What can a binder do with an arginine that sits in a loop at the edge of its site, positively charged and flanked by more positive charge on the neighbouring strands? It can offer acid, lay a side chain flat against it, or crowd it with a positive charge of its own. This arginine belongs to a DUF1801 domain-containing protein from Desulfotomaculum sp., and the binder facing it is a nanobody.

Target sequence: MYTKLIIDTLETLNTFDQIVVQIDQISSELRGRYMIFKARVLLLDGTNLRIYRAWKDGLEVVYNYYWLDQNNQLIIGWDNSHEVKGISTSPHHKHMGKQNIRVASDEITLANILNVIRDKILKS

Starting nanobody sequence: QVQLVESGGGLVQSGDSLRLSCTASGRTSLIDLMGWYRQAPGKRRELVADISRDGRTNYADSVKGRFTISRDNTKDTVYLQMNSLKPEDTAVYYCNAFVLSDDVDYWGKGTQVTVSS

Computed backbone of the complex, before any changes:
Amino acid sequence: MYTKLIIDTLETLNTFDQIVVQIDQISSELRGRYMIFKARVLLLDGTNLRIYRAWKDGLEVVYNYYWLDQNNQLIIGWDNSHEVKGISTSPHHKHMGKQNIRVASDEITLANILNVIRDKILKS
Amino acid sequence: QVQLVESGGGLVQSGDSLRLSCTASGRTSLIDLMGWYRQAPGKRRELVADISRDGRTNYADSVKGRFTISRDNTKDTVYLQMNSLKPEDTAVYYCNAFVLSDDVDYWGKGTQVTVSS
């Protein structure tokens, strides 16, 4: 059932309570056989993480995790939404900096992405 | 990036059948879900039926057993067979295509279906 997938997402966020201040703009929608989840996560340093996850029959098929500064400018975006030519992890890739440079990404789970964000916030 | 063209609407009598079709063009390989919505005057647009690329279907309770959605992947076309039509089925019927990765809906211009008693 799709309820467990949403609960697991929220529970993952709650394990990062060192950096997660607030989770809001939460929505979910069942579109045919797709479950879609969206949320905004306010982080300790005033940045935010925008989450989009979609599952087909319990299997994740799309994710977008976009980490934004307090002016909503991109810091790092992780997604698998489009094939990216010349990247070995395609369709998995990440977007670096304001120039939106696309590079390979092995960080493909929410927990891995949150580890990256936590390390950067706490090392600042 | 996706255009949708509906056809098959018209005026029929209660108990009659109609078949709607919708053909997609453009970046059709990105479409995850196609379907039909309808809107009667003064009412909100409501889902009638949808079909995923692999053929799995979903129906509103009000049309189950009377309407059948189907898909021809070779033509990027979906069909709505509407049997045992009732006056309450009177509405503008809109084709929809949903692209999951972009979280975007595309809509046709709609086709009128009118069912007289």

How does the starting nanobody meet this site? The arginine is the target's Arg33. The binder's Asp54 forms a salt bridge with it and Ser52 rests against it, while the binder's Arg56 brings a like charge close and also pairs with the target's Asp57. Elsewhere, the binder's Asp103 and Asp105 form salt bridges with the target's Lys38 and Arg31, and Phe98 and Leu100 cover the nonpolar patches between them. Residues are numbered straight along each chain, not by an antibody scheme.

How far can all this be trusted? The structures and the effects on binding are a prediction model's reasonable estimates; nothing here has been measured.

### Asp50 to Gly, Leu100 to Ile

In the starting design, which is the first template, Asp50 in CDR2 only grazes the target's Gly32. Leu100 in CDR3 lies against Tyr34, Ile36, Ala54 and Val62, and its backbone hydrogen-bonds to Tyr52. Is the variant with both mutations worse at binding than the template?

Yes, it is predicted to be far worse. The model no longer places the binder with confidence, so no new contacts can be read. Gly removes an acid that faces a basic surface, which may contribute, but the two mutations cannot be separated. The template stays as it is.

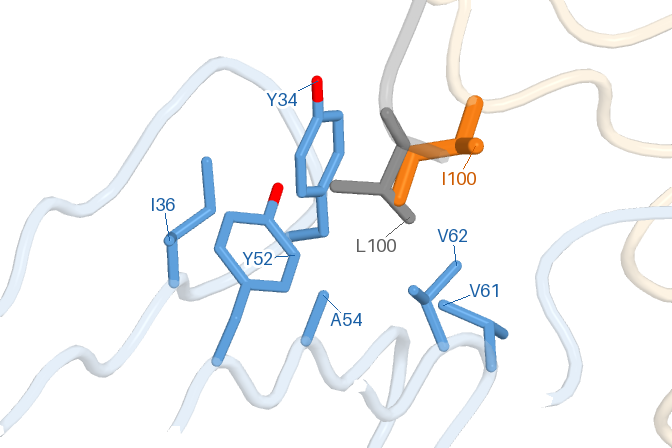
Close-up of the binder's Leu100 to Ile near the target's Tyr34, Ile36, Tyr52, Ala54, Val61 and Val62, with the old side chain gray, the new one orange and the target blue. Only one of the repeated predictions is pictured each time, with dashes for its possible hydrogen bonds; the text goes by what most predictions agree on, which may be fewer bonds.

### Arg56 to Pro, Phe98 to Gln

Arg56 in CDR2 sits near the target's Arg33, a like charge, and forms a salt bridge with Asp57. Phe98 in CDR3 covers Arg31 and Ile36. Are these two mutations together likely to be harmful to binding?

Yes, very harmful, by the prediction. The binding arrangement becomes uncertain and its contacts are lost from view. Gln is polar and lacks the aromatic ring that Phe lays over Ile36, a plausible part of the loss, though Pro56 arrives at the same time. The template is unchanged.

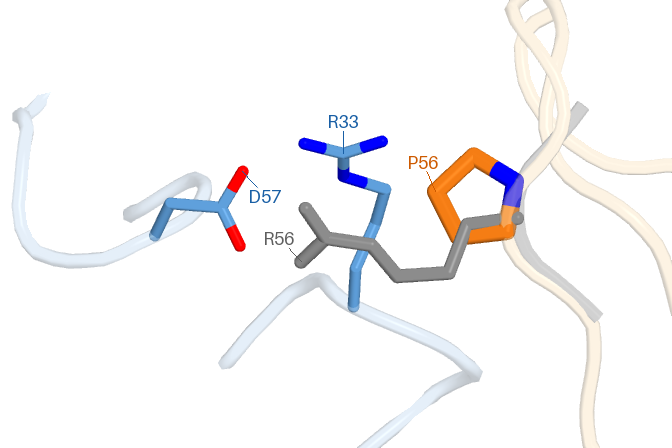
The binder's Arg56 to Pro, laid onto the earlier design's pose, beside the target's Arg33 and Asp57.

### Leu33 to Gln, Ser52 to Trp, Asp103 to Leu

Leu33 in CDR1 packs against the target's Arg31 and Gly32, and Ser52 in CDR2 against Arg33. Asp103 in CDR3 forms a salt bridge with Lys38 and leans on Tyr52. Would changing all three hurt the binder's grip on the target?

Yes, the model expects much weaker binding and gives no dependable placement for the variant. Leu103 cannot pair with the charge on Lys38, which probably costs something. How much Gln33 and Trp52 add is unknown. The template carries on unaltered.

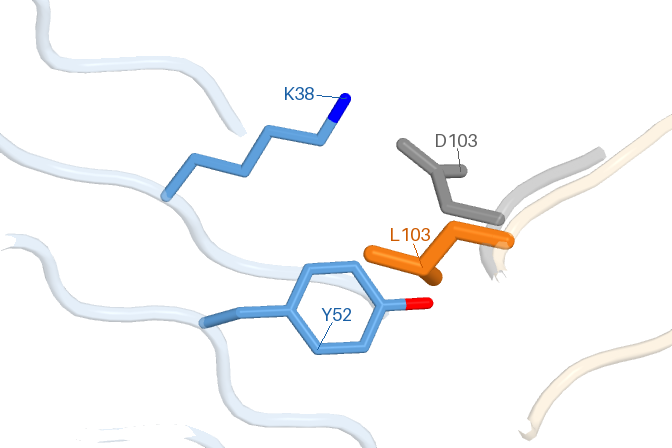
The binder's Asp103 to Leu, laid onto the earlier design's pose, beside the target's Lys38 and Tyr52.

### Arg56 to Glu, Phe98 to Arg, Ser101 to Thr

Here Arg56, with its like-charged neighbour Arg33 and its partner Asp57, becomes an acid. Phe98, resting on the target's Arg31 and Ile36, becomes a base. Ser101 in CDR3, which touches the target's Ser81, gains a methyl group. What is the binding consequence for the target?

Sharply reduced binding, as predicted, with no pose firm enough to interpret. Arg98 would put a positive charge where the target already has Arg31, so repulsion is a reasonable suspicion. The other two mutations may share the blame. The template remains.

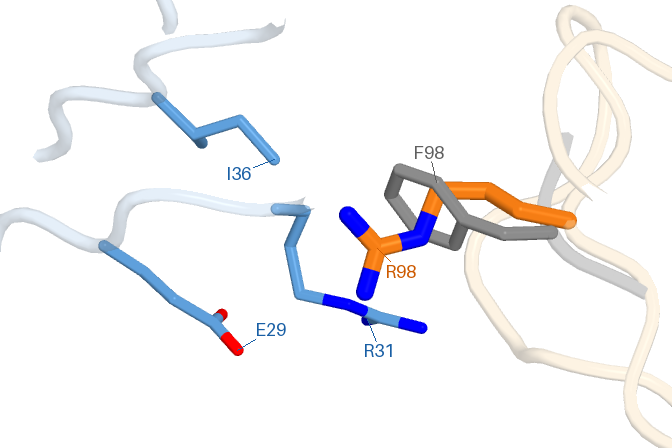
The binder's Phe98 to Arg, laid onto the earlier design's pose, near the target's Glu29, Arg31 and Ile36.

### Asp32 to Met, Arg56 to Trp

Asp32 in CDR1 packs against the target's Tyr34. Arg56 again starts out close to Arg33 and paired with Asp57. Is the variant carrying Met32 and Trp56 worse at binding than the template?

Yes, far worse according to the model, which loses confidence in how the two proteins meet. Trp56 cannot keep the salt bridge to Asp57, a possible cost, but Met32 changes a second contact and nothing here tells them apart. The template is kept.

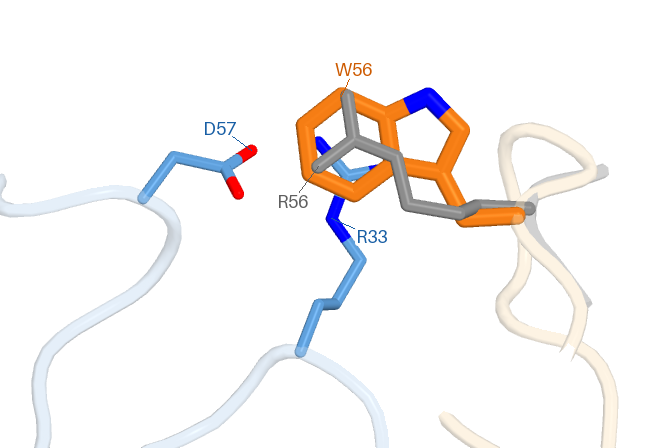
The binder's Arg56 to Trp, laid onto the earlier design's pose, beside the target's Arg33 and Asp57.

### Asp32 to Val

Now position 32 changes alone: the acid that packs against the target's Tyr34 gives way to a small nonpolar side chain. Is Asp32 to Val likely to be harmful to binding?

Yes, likely very harmful. This single mutation is enough to cost the model its confident placement of the binder. The one contact listed for Asp32, simple packing on Tyr34, does not explain so large a drop. The template keeps Asp32.

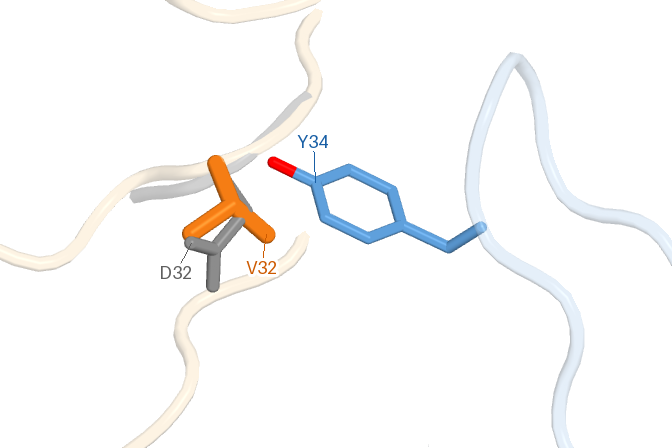
The binder's Asp32 to Val, laid onto the earlier design's pose, beside the target's Tyr34.

### Ser101 to Phe

Ser101 is a small CDR3 residue resting against the target's Ser81. Would a Phe in its place hurt the binder's grip on the target?

Yes, it is predicted to weaken binding severely, and the interface can no longer be read with confidence. Phe is much bulkier than Ser, so the likely trouble is room: a spot that fits a small side chain may not take an aromatic ring. The template keeps Ser101.

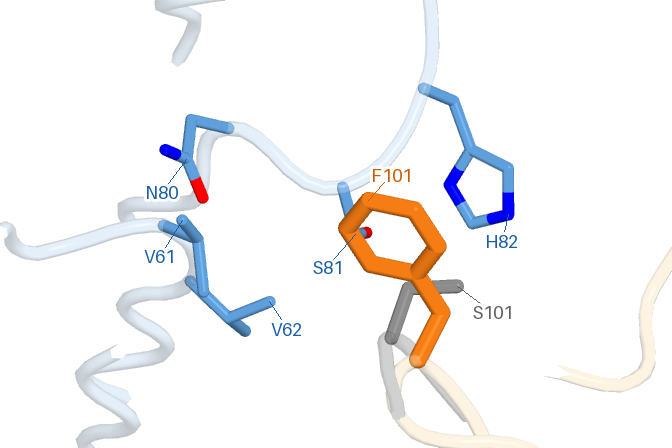
The binder's Ser101 to Phe near the target's Val61, Val62, Asn80, Ser81 and His82.

### Leu100 to Val

Leu100 reaches the target's Tyr34, Ile36, Ala54 and Val62, with a backbone hydrogen bond to Tyr52. Val is nonpolar too, but shorter. What does this single mutation do to binding?

It enhances it, the model predicts. Val100 keeps its packing on Tyr34 and the backbone hydrogen bond to Tyr52, but gives up the other three contacts. Nearby, the binder's Asp103 now packs on Lys38, while Leu33 loses Gly32. The contacts do not clearly account for the gain; perhaps the smaller side chain simply fits with less strain. Val100 joins the template.

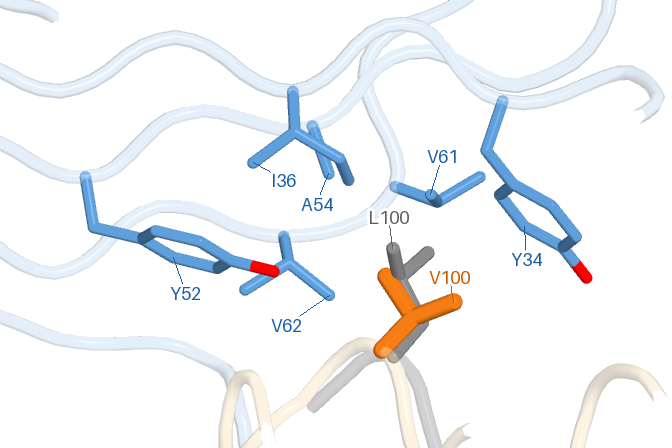
The binder's Leu100 to Val near the target's Tyr34, Ile36, Tyr52, Ala54, Val61 and Val62.

### Asp32 to Ser

With Val100 in place, Asp32 still packs against the target's Tyr34. Ser is small and polar but carries no charge. Is the Asp32 to Ser variant worse at binding than the template?

Yes, far worse by prediction, and the modelled pose is no longer reliable. As with Val at this position, packing on Tyr34 alone is too little to explain the size of the fall. The template holds on to Asp32.

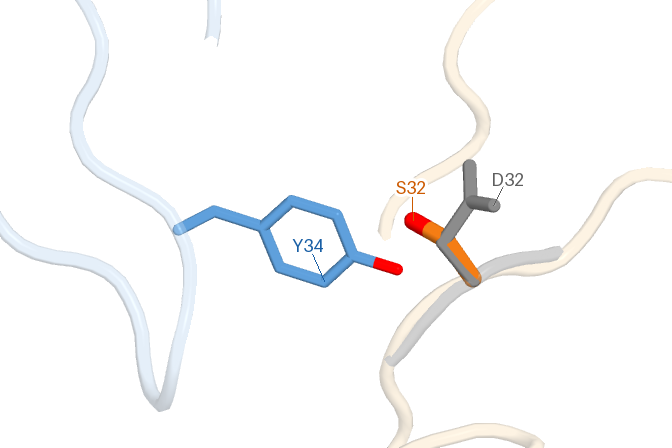
The binder's Asp32 to Ser, laid onto the earlier design's pose, beside the target's Tyr34.

### Asp32 to Ser, Arg56 to Asn

The same Ser32 now comes with a change at Arg56, which in this template packs on the target's Arg33 despite the like charge and pairs with Asp57. Is the combination likely to be harmful to binding?

Yes, the prediction is strongly harmful, again without a trustworthy pose. Asn56 takes away the positive charge near Arg33, but also the partner for Asp57. Since Ser32 alone fares just as badly in this template, Asn56 evidently does not rescue it. The template stands.

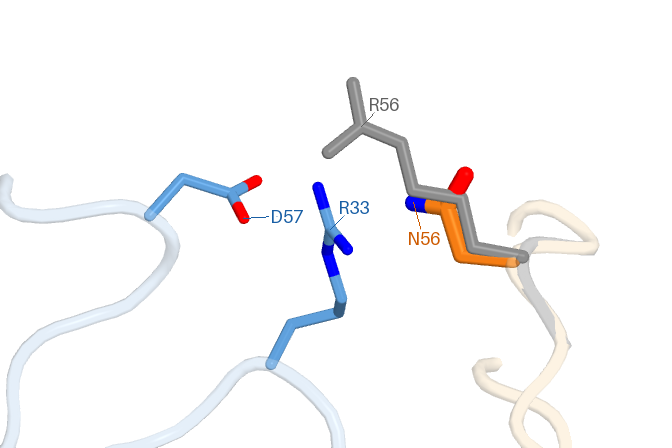
The binder's Arg56 to Asn, laid onto the earlier design's pose, beside the target's Arg33 and Asp57.

### Asn96 to Tyr, Val100 to Ala

Asn96 in CDR3 hydrogen-bonds to the target's Arg31. Val100 packs on Tyr34 and bonds to Tyr52 through its backbone. Would this pair of mutations hurt the binder's grip on the target?

Yes, binding is expected to weaken greatly, and the model cannot settle on a placement. Ala offers less nonpolar surface to Tyr34 than Val does, and Tyr is much larger than Asn; either could matter, and the pair does not say which. The template is retained.

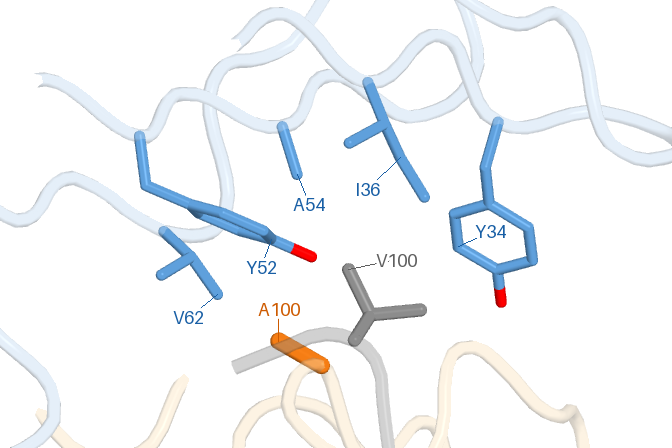
The binder's Val100 to Ala near the target's Tyr34, Ile36, Tyr52, Ala54 and Val62.

### Asp32 to Glu, Ser101 to Arg

Asp32, against the target's Tyr34, is lengthened but keeps its charge. Ser101, against the target's Ser81, becomes long and positive. What is the binding consequence?

Reduced binding, in the model's estimate, though a readable interface survives. Glu32 still packs on Tyr34, and Arg101 touches both Val62 and Ser81, but the binder's Asp103 no longer packs on Lys38. The extra contact may be poor value, since a charged side chain gains little from nonpolar Val62. The template does not change.

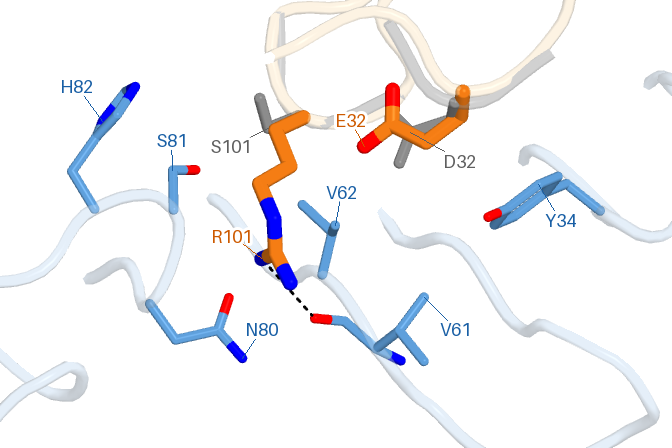
The binder's Ser101 to Arg and Asp32 to Glu near the target's Tyr34, Val61, Val62, Asn80, Ser81 and His82.

### Asp50 to Leu, Asp102 to Phe

Both residues touch the target only lightly in the template: Asp50 grazes Gly32, and Asp102 in CDR3 grazes His82. Is the variant that makes both nonpolar worse at binding than the template?

Yes, the prediction is far worse, with no clear pose. Such slight contacts do not explain it directly. One possibility is that removing two negative charges weakens the general attraction to a basic surface. The template keeps both acids.

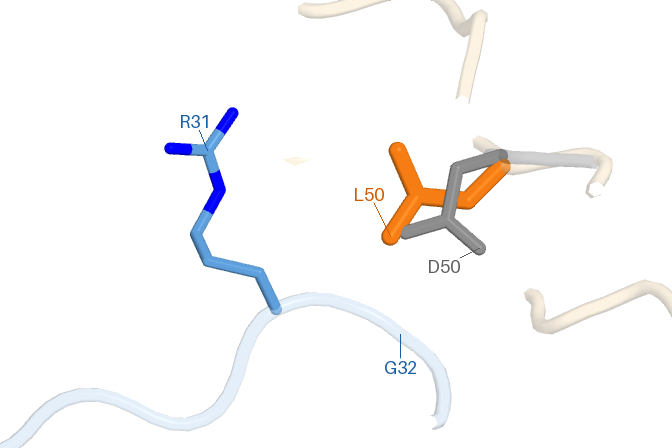
The binder's Asp50 to Leu, laid onto the earlier design's pose, near the target's Arg31 and Gly32.

### Asp32 to Ser, Arg56 to Pro, Asp102 to Glu

Asp32 packs on the target's Tyr34. Arg56 lies on Arg33 and pairs with Asp57. Asp102 grazes His82. Are these three mutations together likely to be harmful to binding?

No, they are likely beneficial. Ser32 still packs on Tyr34, Pro56 still packs on Arg33, and Leu33 regains Gly32, while Glu102 has no steady contact with the target. Pro56 ends the like-charge clash with Arg33 at the price of the Asp57 salt bridge. That relief may help, but it cannot be the whole story, because Asn56 offers it too and fails alongside Ser32. All three mutations enter the template.

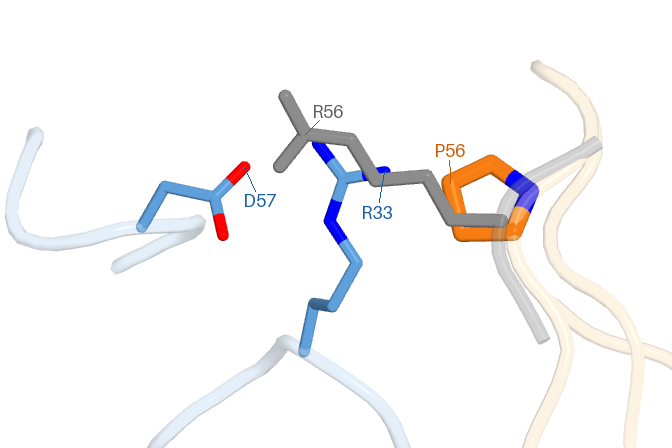
The binder's Arg56 to Pro beside the target's Arg33 and Asp57.

### Leu33 to Phe, Ser52 to Asp

Leu33 packs on the target's Arg31 and Gly32, and Ser52 now only grazes Arg33. Would a larger aromatic residue at 33 and an acid at 52 hurt the binder's grip on the target?

No, they are predicted to improve it. Phe33 keeps both contacts and adds Tyr34. Asp52 packs on Arg33 and forms salt bridges with Arg33 and Lys56. Asn96 loses its hydrogen bond to Arg31. Opposite charges probably favor Asp52, and a broader ring may favor Phe33, but the two are not tested apart. Both join the template.

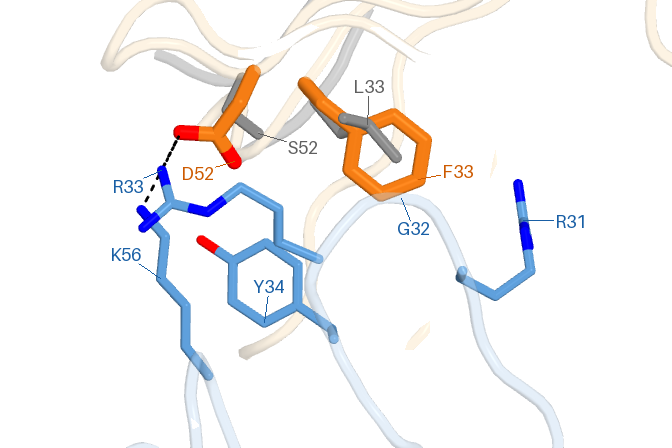
The binder's Leu33 to Phe and Ser52 to Asp near the target's Arg31, Gly32, Arg33, Tyr34 and Lys56.

### The final design

Which design is predicted best overall? It is this last template, with Ser32, Phe33, Asp52, Pro56, Val100 and Glu102. It is predicted to bind far better than the starting nanobody, and the model is moderately confident of its interface.

Final nanobody sequence: QVQLVESGGGLVQSGDSLRLSCTASGRTSLISFMGWYRQAPGKRRELVADIDRDGPTNYADSVKGRFTISRDNTKDTVYLQMNSLKPEDTAVYYCNAFVVSEDVDYWGKGTQVTVSS

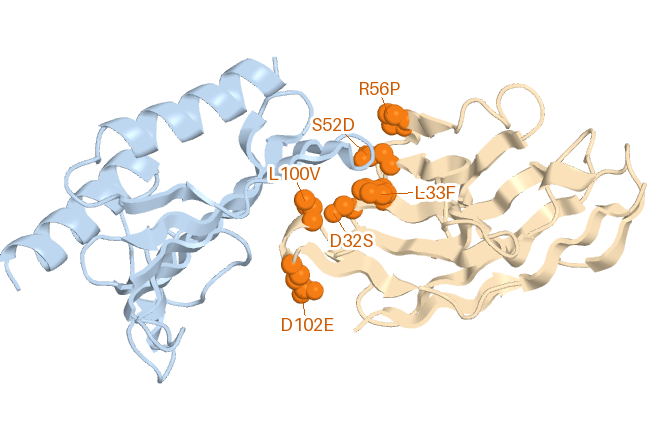
The whole final complex, with the target pale blue, the binder pale orange and the side chains that differ from the start shown as orange spheres.

### What this target wants from a binder

Where does the charge belong? The predictions favor acids facing the target's basic residues. In the final model, Asp52 and Asp54 both bridge Arg33 and Lys56, Asp103 pairs with Lys38, and Asp105 with Arg31. Asp54 and Asp105 are never varied, and Asp103 is lost only in company, so their worth is inferred from their contacts.

Where does nonpolar surface belong? At 100, Val is favored over Leu in a direct comparison; Ile and Ala fail only alongside other mutations. At 33, Phe is favored together with Asp52. At 98, Phe covers Arg31 and Ile36, and both Gln and Arg fare badly there, though never alone.

What is best avoided? Bulk at 101 is the clearest case: Phe fails by itself, and Arg is worse in a pair, so small Ser looks safest. At 56, Pro appears in the favored design, while Asn, Glu and Trp sit in failed combinations. Position 32 calls for caution: Val and Ser each fail alone, yet Ser succeeds alongside Pro56 and Glu102. A residue there is best judged with its neighbours, not by itself.